The starting design was a 113-residue nanobody that lay against a largely helical face of its target, an AbiEii/AbiGii toxin family nucleotidyl transferase from an Actinomycetes bacterium. All structures and effects on binding described here were computed rather than measured.

Target sequence: MSGLTDFQLEVARLFFGLAASDGFVLAGGAALVVSGLTTRPTEDLDLFGERGRAQVTEASEQFTAAATERGWVVSPLQVSDSFVRLHVQGEEELRVDIAIDVAPNHPVVVSIVGPTFDPEELASRKLVALFDRAEARDFADVFVLARRFDLDLMLARANEVEQGLDRSVLASMIRSISRFSDDELPIDPGEVSALRAFFARWADELD

Starting design: DVQLQASGGGSVQAGGSLRLSCVASQNIESFNNLGWYRQVPGSQRERVALIFGDKAFYAGSVEGRFTISRDNAKNSIYLQMNNLKPEDSAVYYCRAYSGIFYWGQGTQVTVSS

Predicted starting complex, target first:
């Protein structure tokens, strides 16, 4: 059971069937779901490419052509040499991000749709997302991941991805959870209190 | 769609100062997550400074020397860099986040000893 919708699987498999998919891996929330690490539904696919191997423009063009041949409508929302965001309309709507990012620090593994990061590296990259943007979904995902992975290891691996990950800054980002109401946190309502307690304790330890 | 353009880089002797500017193509007043990053070839991009909400944060290596600021009237983000050191040499990028990450093209800073 992948936890992705049939459409999300089809889009991901279409991408990884392209010649231009070389050097790309599945990342983000979809990667967490297909790796069995989280169960929260995702609404996007993140396809991260290694600088020097992956060509975002070429991958985006091949993907758009293949998707259009399938009868899907592909609309670019953002386009640059290193980042493309596409809106894909088929049986569902799906946001597809094709981007250059930090290369895998550990051997990639194969998921049911294609290559992805090692599970510990996926978890650590979610911690980087919390550090960078602190969205409600990042708190929910990191809380779930902290049950499976050592926090010190996650932090060490996150620092391999984003150098200079400052502990006091991370603590401040974590404390920003206070801007979210309980309804805004995408986790079982019965777990919200435990989630807030976990992050409060962790922020104190990071300071 | 927000486009960011960074400028103000250049060559300077150690101990000198530079002021980087990043101009957005549209209004950024409502943005609460704005930052400056730097990258040395072969290394990961490093966060240097961040405005998050009403607070500013800095990497330990630049604290006390660098100041991030914004001018909403000019749709601009600035990085004032004082007492520059050779290890500050890098390509500097501005970034804005509002549901989507927007990155500027880099501006080179070179600090000679």
């Amino acid at each position: 059971m992948s936890g992705l919708t049939d459409f999300q699987l089809e889009v991901a498999r279409l991408f990884f069937g392209l010649a231009a998919s070389d050097g790309f891996v599945l990342a983000g929330g979809a990667a967490l779901v297909v790796s069995g690490l989280t169960t929260r539904p995702t609404e996007d696919l993140d396809l991260f490419g290694e600088r020097g191997r992956a060509q975002v423009t070429e991958a985006s063009e091949q993907f758009t052509a293949a998707a259009t041949e399938r009868g899907w409508v592909v609309s670019p929302l953002q386009v640059s040499d290193s980042f493309v965001r596409l809106h894909v309309q088929g049986e569902e709507e799906l946001r597809v991000d094709i981007a250059i990012d930090v290369a895998p620090n550990h051997p990639v593994v194969v998921s049911i749709v294609g290559p992805t990061f090692d599970p510990e590296e996926l978890a650590s990259r979610k911690l980087v997302a919390l550090f960078d943007r602190a969205e409600a979904r990042d708190f929910a995902d990191v809380f779930v991941l902290a049950r499976r992975f050592d926090l010190d290891l996650m932090l060490a691996r996150a620092n391999e991805v984003e150098q200079g990950l400052d502990r006091s800054v991370l603590a401040s980002m974590i404390r920003s959870i206070s801007r979210f109401s309980d309804d805004e946190l995408p986790i079982d309502p019965g777990e919200v209190s435990a989630l807030r307690a976990f992050f409060a304790r962790w922020a104190d330890e990071l300071d | 769609d927000v486009q960011l353009q960074a400028s103000g880089g250049g060559s300077v002797q150690a101990g000198g100062s530079l002021r980087l500017s990043c101009v957005a193509s549209q209004n950024i007043e409502s943005f609460n997550n704005l930052g400056w990053y730097r990258q040395v070839p072969g290394s990961q991009r490093e966060r240097v400074a961040l405005i998050f909400g009403d607070k500013a944060f800095y990497a330990g290596s630049v604290e006390g020397r660098f100041t991030i600021s914004r001018d909403n009237a000019k749709n601009s983000i600035y990085l004032q860099m004082n007492n520059l050191k050779p290890e500050d040499s890098a390509v500097y990028y501005c970034r804005a986040y509002s549901g989507i990450f927007y990155w500027g093209q880099g501006t080179q800073v070179t600090v000679s000893s």

Numbering is sequential along each chain and follows no antibody scheme. The binder's CDR2 residues L50, F52 and F57 covered a helical patch formed by target V169, S172, M173, S176 and R179. Binder N33 in CDR1 and R95 in CDR3 converged on target D132, while CDR3 residues Y97, I100 and F101 reached target R85, D132, R133 and E135. From the framework, Q44 met the target near E160, and R47 met target F131. Each trial was compared with its parent, the best design at that point.

Trial 1 changed L to I at position 50 in CDR2 and was flagged for a large predicted loss of affinity. L50 had rested on target M173, and the variant could not be placed with confidence. Isoleucine is also hydrophobic but branches nearer the backbone, which suggests that shape mattered here.

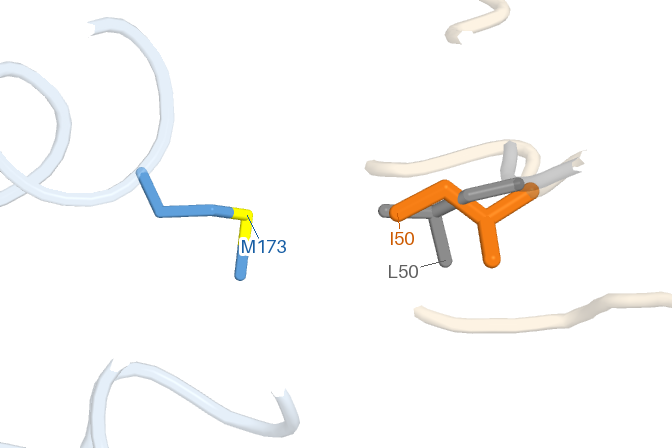
L to I at position 50 beside target M173, with the old side chain gray, the new one orange and the target blue. Each close-up shows one of several predicted models, with close polar atoms joined by dashes; some don't hold up in repeat predictions, and the text doesn't count them.

Trial 2 set K to L at position 55 in CDR2 against the parent, and predicted binding was far weaker. K55 had made no steady contact, yet the variant had no reliable pose. The contacts did not explain this, though a hydrophobic side chain may have suited the loop poorly.

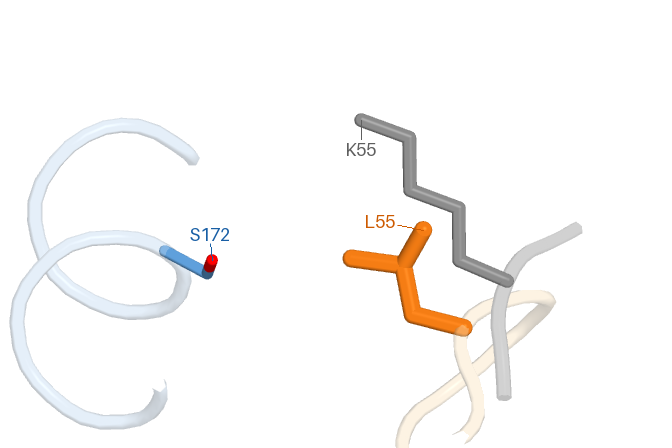
K to L at position 55, with target S172.

Trial 3 combined F to Y at position 57 in CDR2 with G to N at position 99 in CDR3. Modelled binding resembled that of the parent, which was retained. Y57 covered target V169 and S172 as phenylalanine had, so the hydroxyl seemed tolerated. Position 99 went from grazing target R85 to grazing R137, and binder D1 gained contact with target Q78.

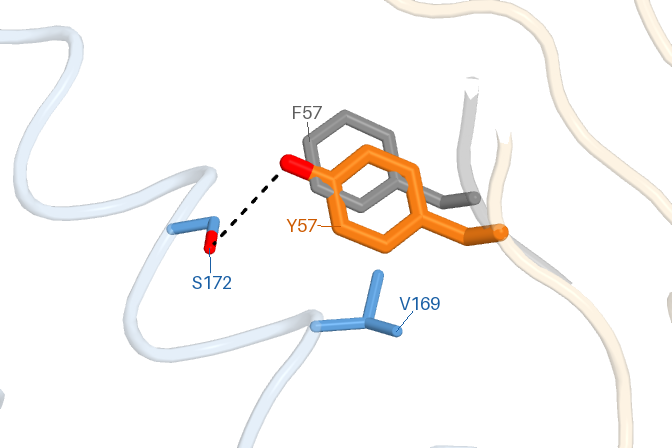
F to Y at position 57, with target V169 and S172.

In trial 4, L to H at position 50 and Y to E at position 97 left the predicted hold far looser, with no dependable pose. L50 had touched target M173, while Y97 had lain against target R133 and E135 and hydrogen-bonded to the latter. A polar ring beside methionine or an acid beside E135 could each have been responsible.

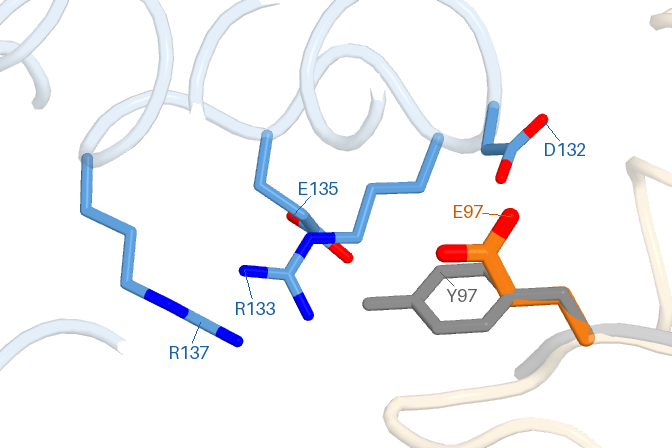
Y to E at position 97, with target D132, R133, E135 and R137.

Carrying Y to R at position 97 and F to W at position 101, the binder of trial 5 was expected to attach far less firmly. The original CDR3 rings had together covered target D132, R133 and E135, and no convincing pose emerged after the changes. Arginine may have been repelled by target R133, or tryptophan may have been too bulky.

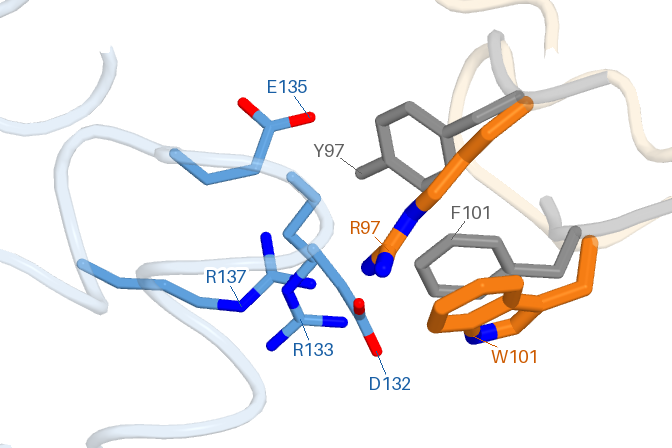
Y to R at position 97 and F to W at position 101, with target D132, R133, E135 and R137.

Trial 6 changed Y to K at both positions 97 and 102 in CDR3, and the computed interaction suffered badly, leaving the placement uncertain. Y102 had only brushed target Q78, so losing the Y97 ring from target R133 and E135 seemed the likelier cause, although neither change was tested alone.

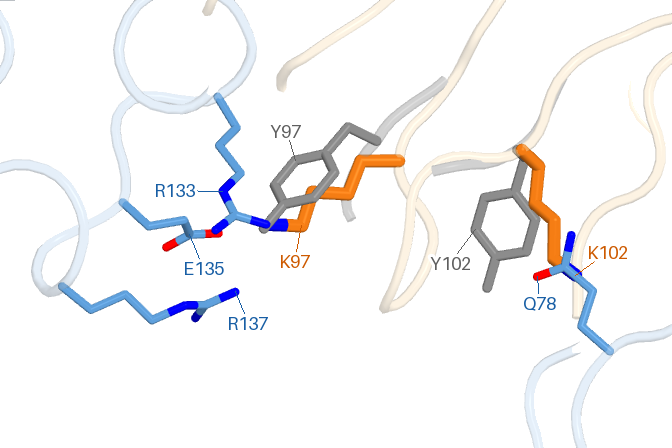
Y to K at positions 97 and 102, with target Q78, R133, E135 and R137.

Trial 7 paired G to D at position 99 with F to Y at position 101 and was flagged for a predicted affinity gain. It became the parent. G99 had skimmed target R85, whereas D99 skimmed the target's R95. Y101 kept the ring's contact with target R133 but not with D132. An acid near target arginines and a more polar ring on a charged surface were both plausible benefits, and neither could be credited separately.

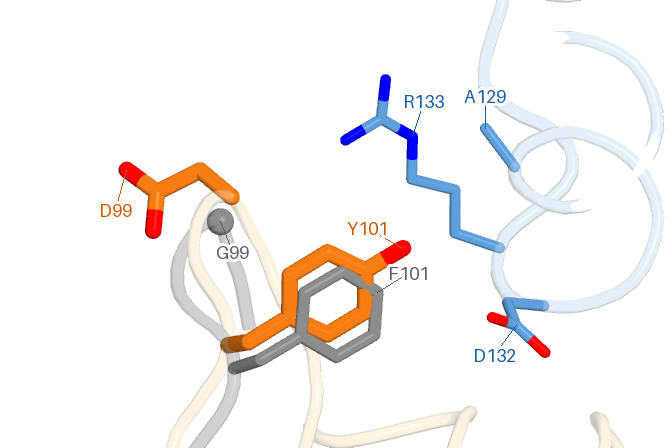
F to Y at position 101 and G to D at position 99, with target A129, D132 and R133.

Trial 8 compared N to K at position 32 in CDR1 with this parent, and modelled binding was weaker. N32 had lacked a steady partner. K32 formed a salt bridge with target E135, and binder Y102 settled against target Q78, but binder R95 lost its hydrogen bond to the backbone of target D132. The new charge pair may have cost more in altered fit than it returned.

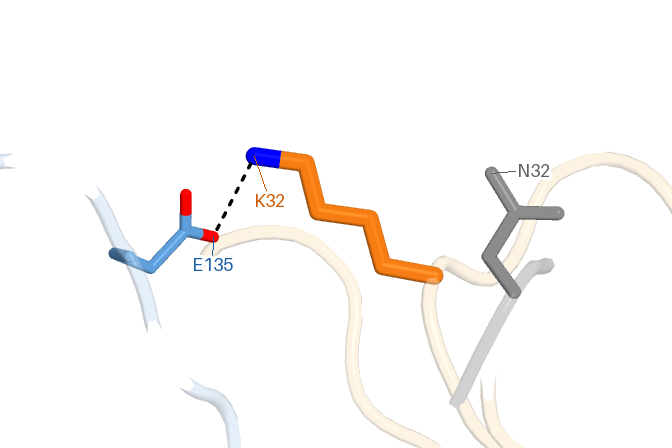
N to K at position 32, with target E135.

Trial 9 changed R to Y at position 95 in CDR3. Predicted binding resembled the parent's, and the change was not kept. The arginine had held target D132 through a salt bridge and a hydrogen bond to its backbone, while tyrosine made no lasting contact. Binder R47 picked up a hydrogen bond to that same backbone, which may have compensated.

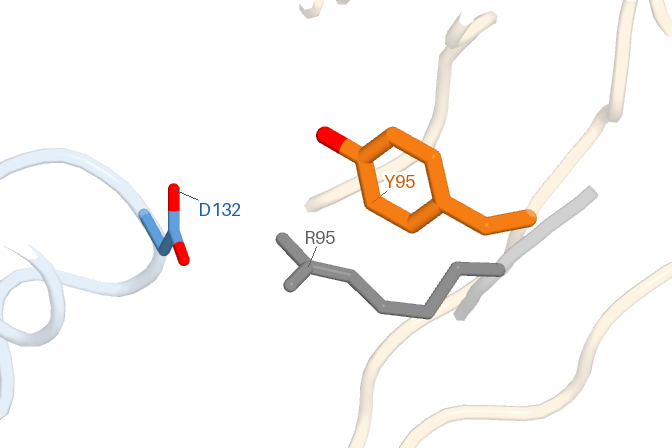
R to Y at binder position 95, with target D132.

In trial 10, F to R at position 52 and Y to Q at position 101 left the computed hold much looser, without a trustworthy pose. In the parent, F52 had lain on target M173 and S176, and Y101 on target R133. Both rings were gone, and a positive charge now stood where target R179 might repel it, so either change could have done the damage.

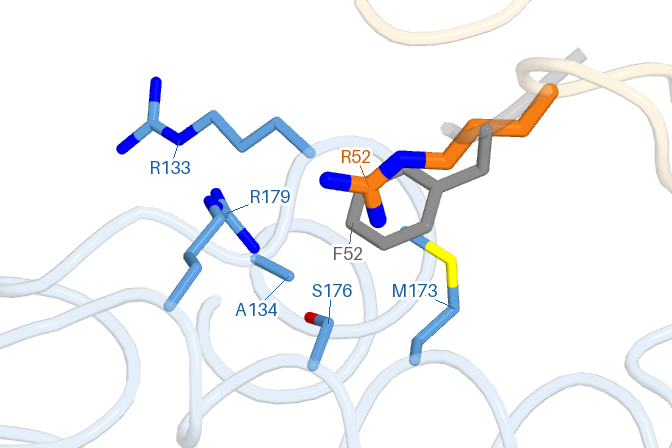
F to R at position 52, with target R133, A134, M173, S176 and R179.

Carrying F to M at position 57, the binder of trial 11 was predicted to attach more firmly and became the parent. M57 kept the contacts with target V169 and S172 and also reached M173, while the backbone of binder G60 gained a hydrogen bond to target D166. A flexible hydrophobic chain may have followed the helix surface better than the ring had in this setting.

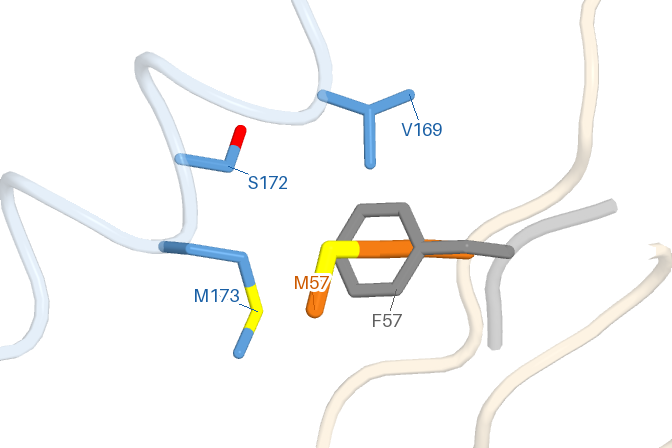
F to M at position 57, with target V169, S172 and M173.

Trial 12 changed N to S at position 33 and M to D at position 57, and the modelled interaction suffered heavily. N33 had hydrogen-bonded to the backbone of target D132, and M57 had covered the patch around target M173. The binder adopted a different pose, with S33 hydrogen-bonded to target D150 and D57 touching target L153 and forming a salt bridge with R157. The acid probably suited the original hydrophobic patch poorly, though the shorter serine may also have contributed.

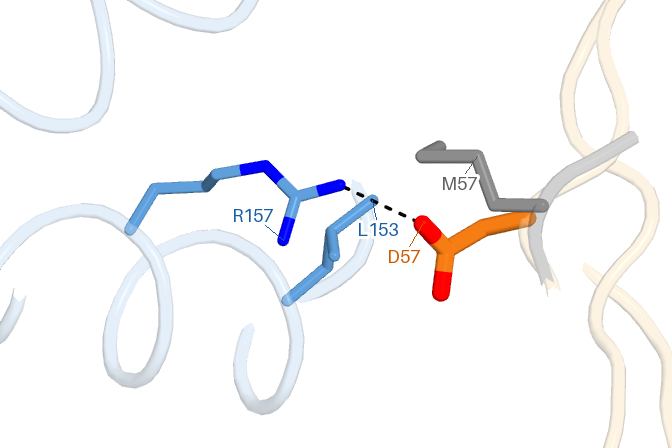
M to D at position 57, with target L153 and R157.

Trial 13 joined F to L at position 52 with M to F at position 57 and drew a flag for a predicted gain in affinity. It became the parent. F52 had touched target R133, M173, S176 and R179, whereas L52 touched only R179. F57 kept target S172 and M173 but not V169. Binder Q44 also lost its packing against target E160, and binder R95 its salt bridge to target D132, so the contacts did not account for the gain. With F57 restored, however, only L52 distinguished this design from that of trial 7, which pointed to leucine as the useful change.

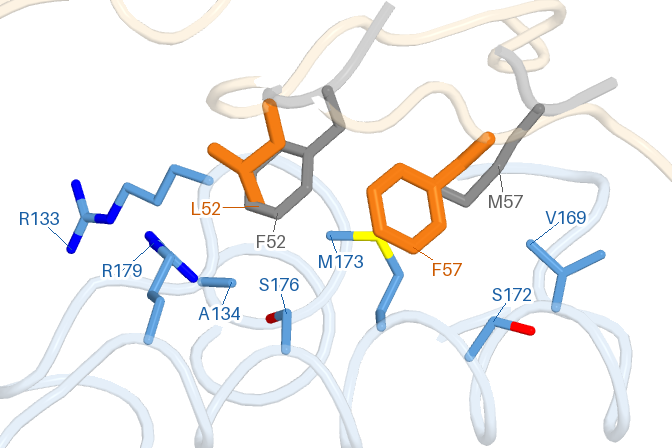
F to L at position 52 and M to F at position 57, with target R133, V169, S172, M173, S176 and R179.

Trial 14 set G to D at position 53 and K to L at position 55, both in CDR2, against the parent, and predicted binding was far weaker. Neither original residue had a steady contact. D53 formed a salt bridge with target R179, and L55 lightly touched target S176 and R179. L55 was the main suspect, having fared badly alone in trial 2, though replacing glycine could also have strained the loop.

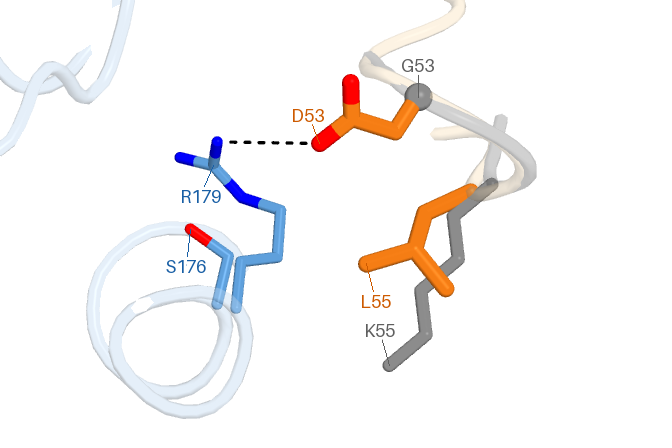
G to D at position 53 and K to L at position 55, with target S176 and R179.

Trial 15 changed A to F at position 59 in CDR2 and Y to F at position 102 in CDR3. Computed binding trailed the parent's by a wide margin, and the variant could not be reliably positioned. A59 had only grazed target V169, as Y102 had target Q78. A ring in place of a methyl group may have crowded the interface, but an effect of the lost hydroxyl could not be excluded.

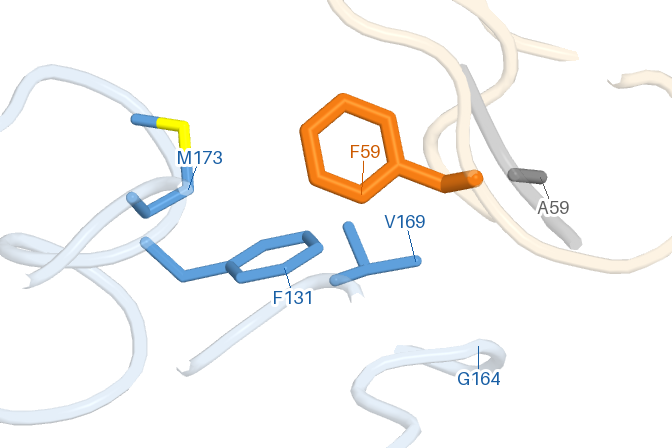
A to F at position 59, with target F131, G164, V169 and M173.

The best design overall came from trial 13: DVQLQASGGGSVQAGGSLRLSCVASQNIESFNNLGWYRQVPGSQRERVALILGDKAFYAGSVEGRFTISRDNAKNSIYLQMNNLKPEDSAVYYCRAYSDIYYWGQGTQVTVSS

It carried F to L at position 52, G to D at position 99 and F to Y at position 101, and was predicted to bind far better than the start, with a confidently modelled interface. In that complex, binder D99 formed a salt bridge with target R95 and a backbone hydrogen bond to target R85, while binder I100 lay against target Q78, F83 and R85. Framework Y37 hydrogen-bonded to target D132, and framework Q44, R45 and E46 ran along target E160 to Q163.

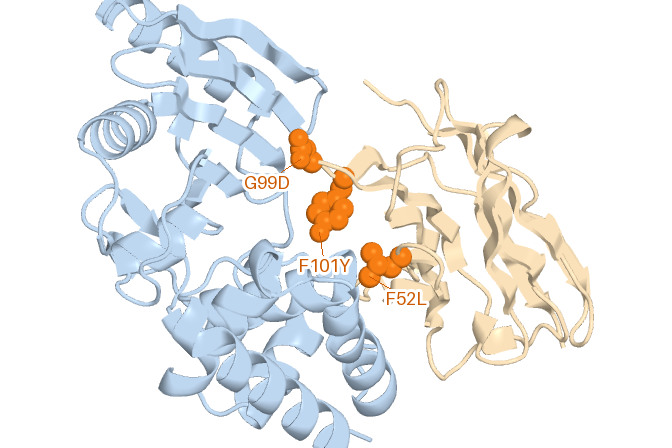
The final complex, with the target pale blue, the binder pale orange and the side chains that differ from the start as orange spheres.

For this target, the predictions favored hydrophobic binder side chains along the helix from V169 to R179: leucine at 50, leucine over phenylalanine at 52, and methionine or phenylalanine at 57. Methionine did better alongside F52 but was never tried with L52. Around target F131 to E135, the favored designs kept hydrogen-bond donors at binder 33, 37 and 47 and aromatic rings at 97 and 101, while binder R95 could give way to tyrosine. They also favored aspartate at 99, near the target's arginines, together with tyrosine at 101.

The predictions argued against isoleucine at 50 and leucine at 55. Less certainly, because these came in pairs of changes, they argued against charges at 52, 57 or 97 and bulk at 59. New salt bridges from binder 32, 53 and 57 all appeared in designs predicted to be worse, so an added charge pair was not in itself a reason to keep a change.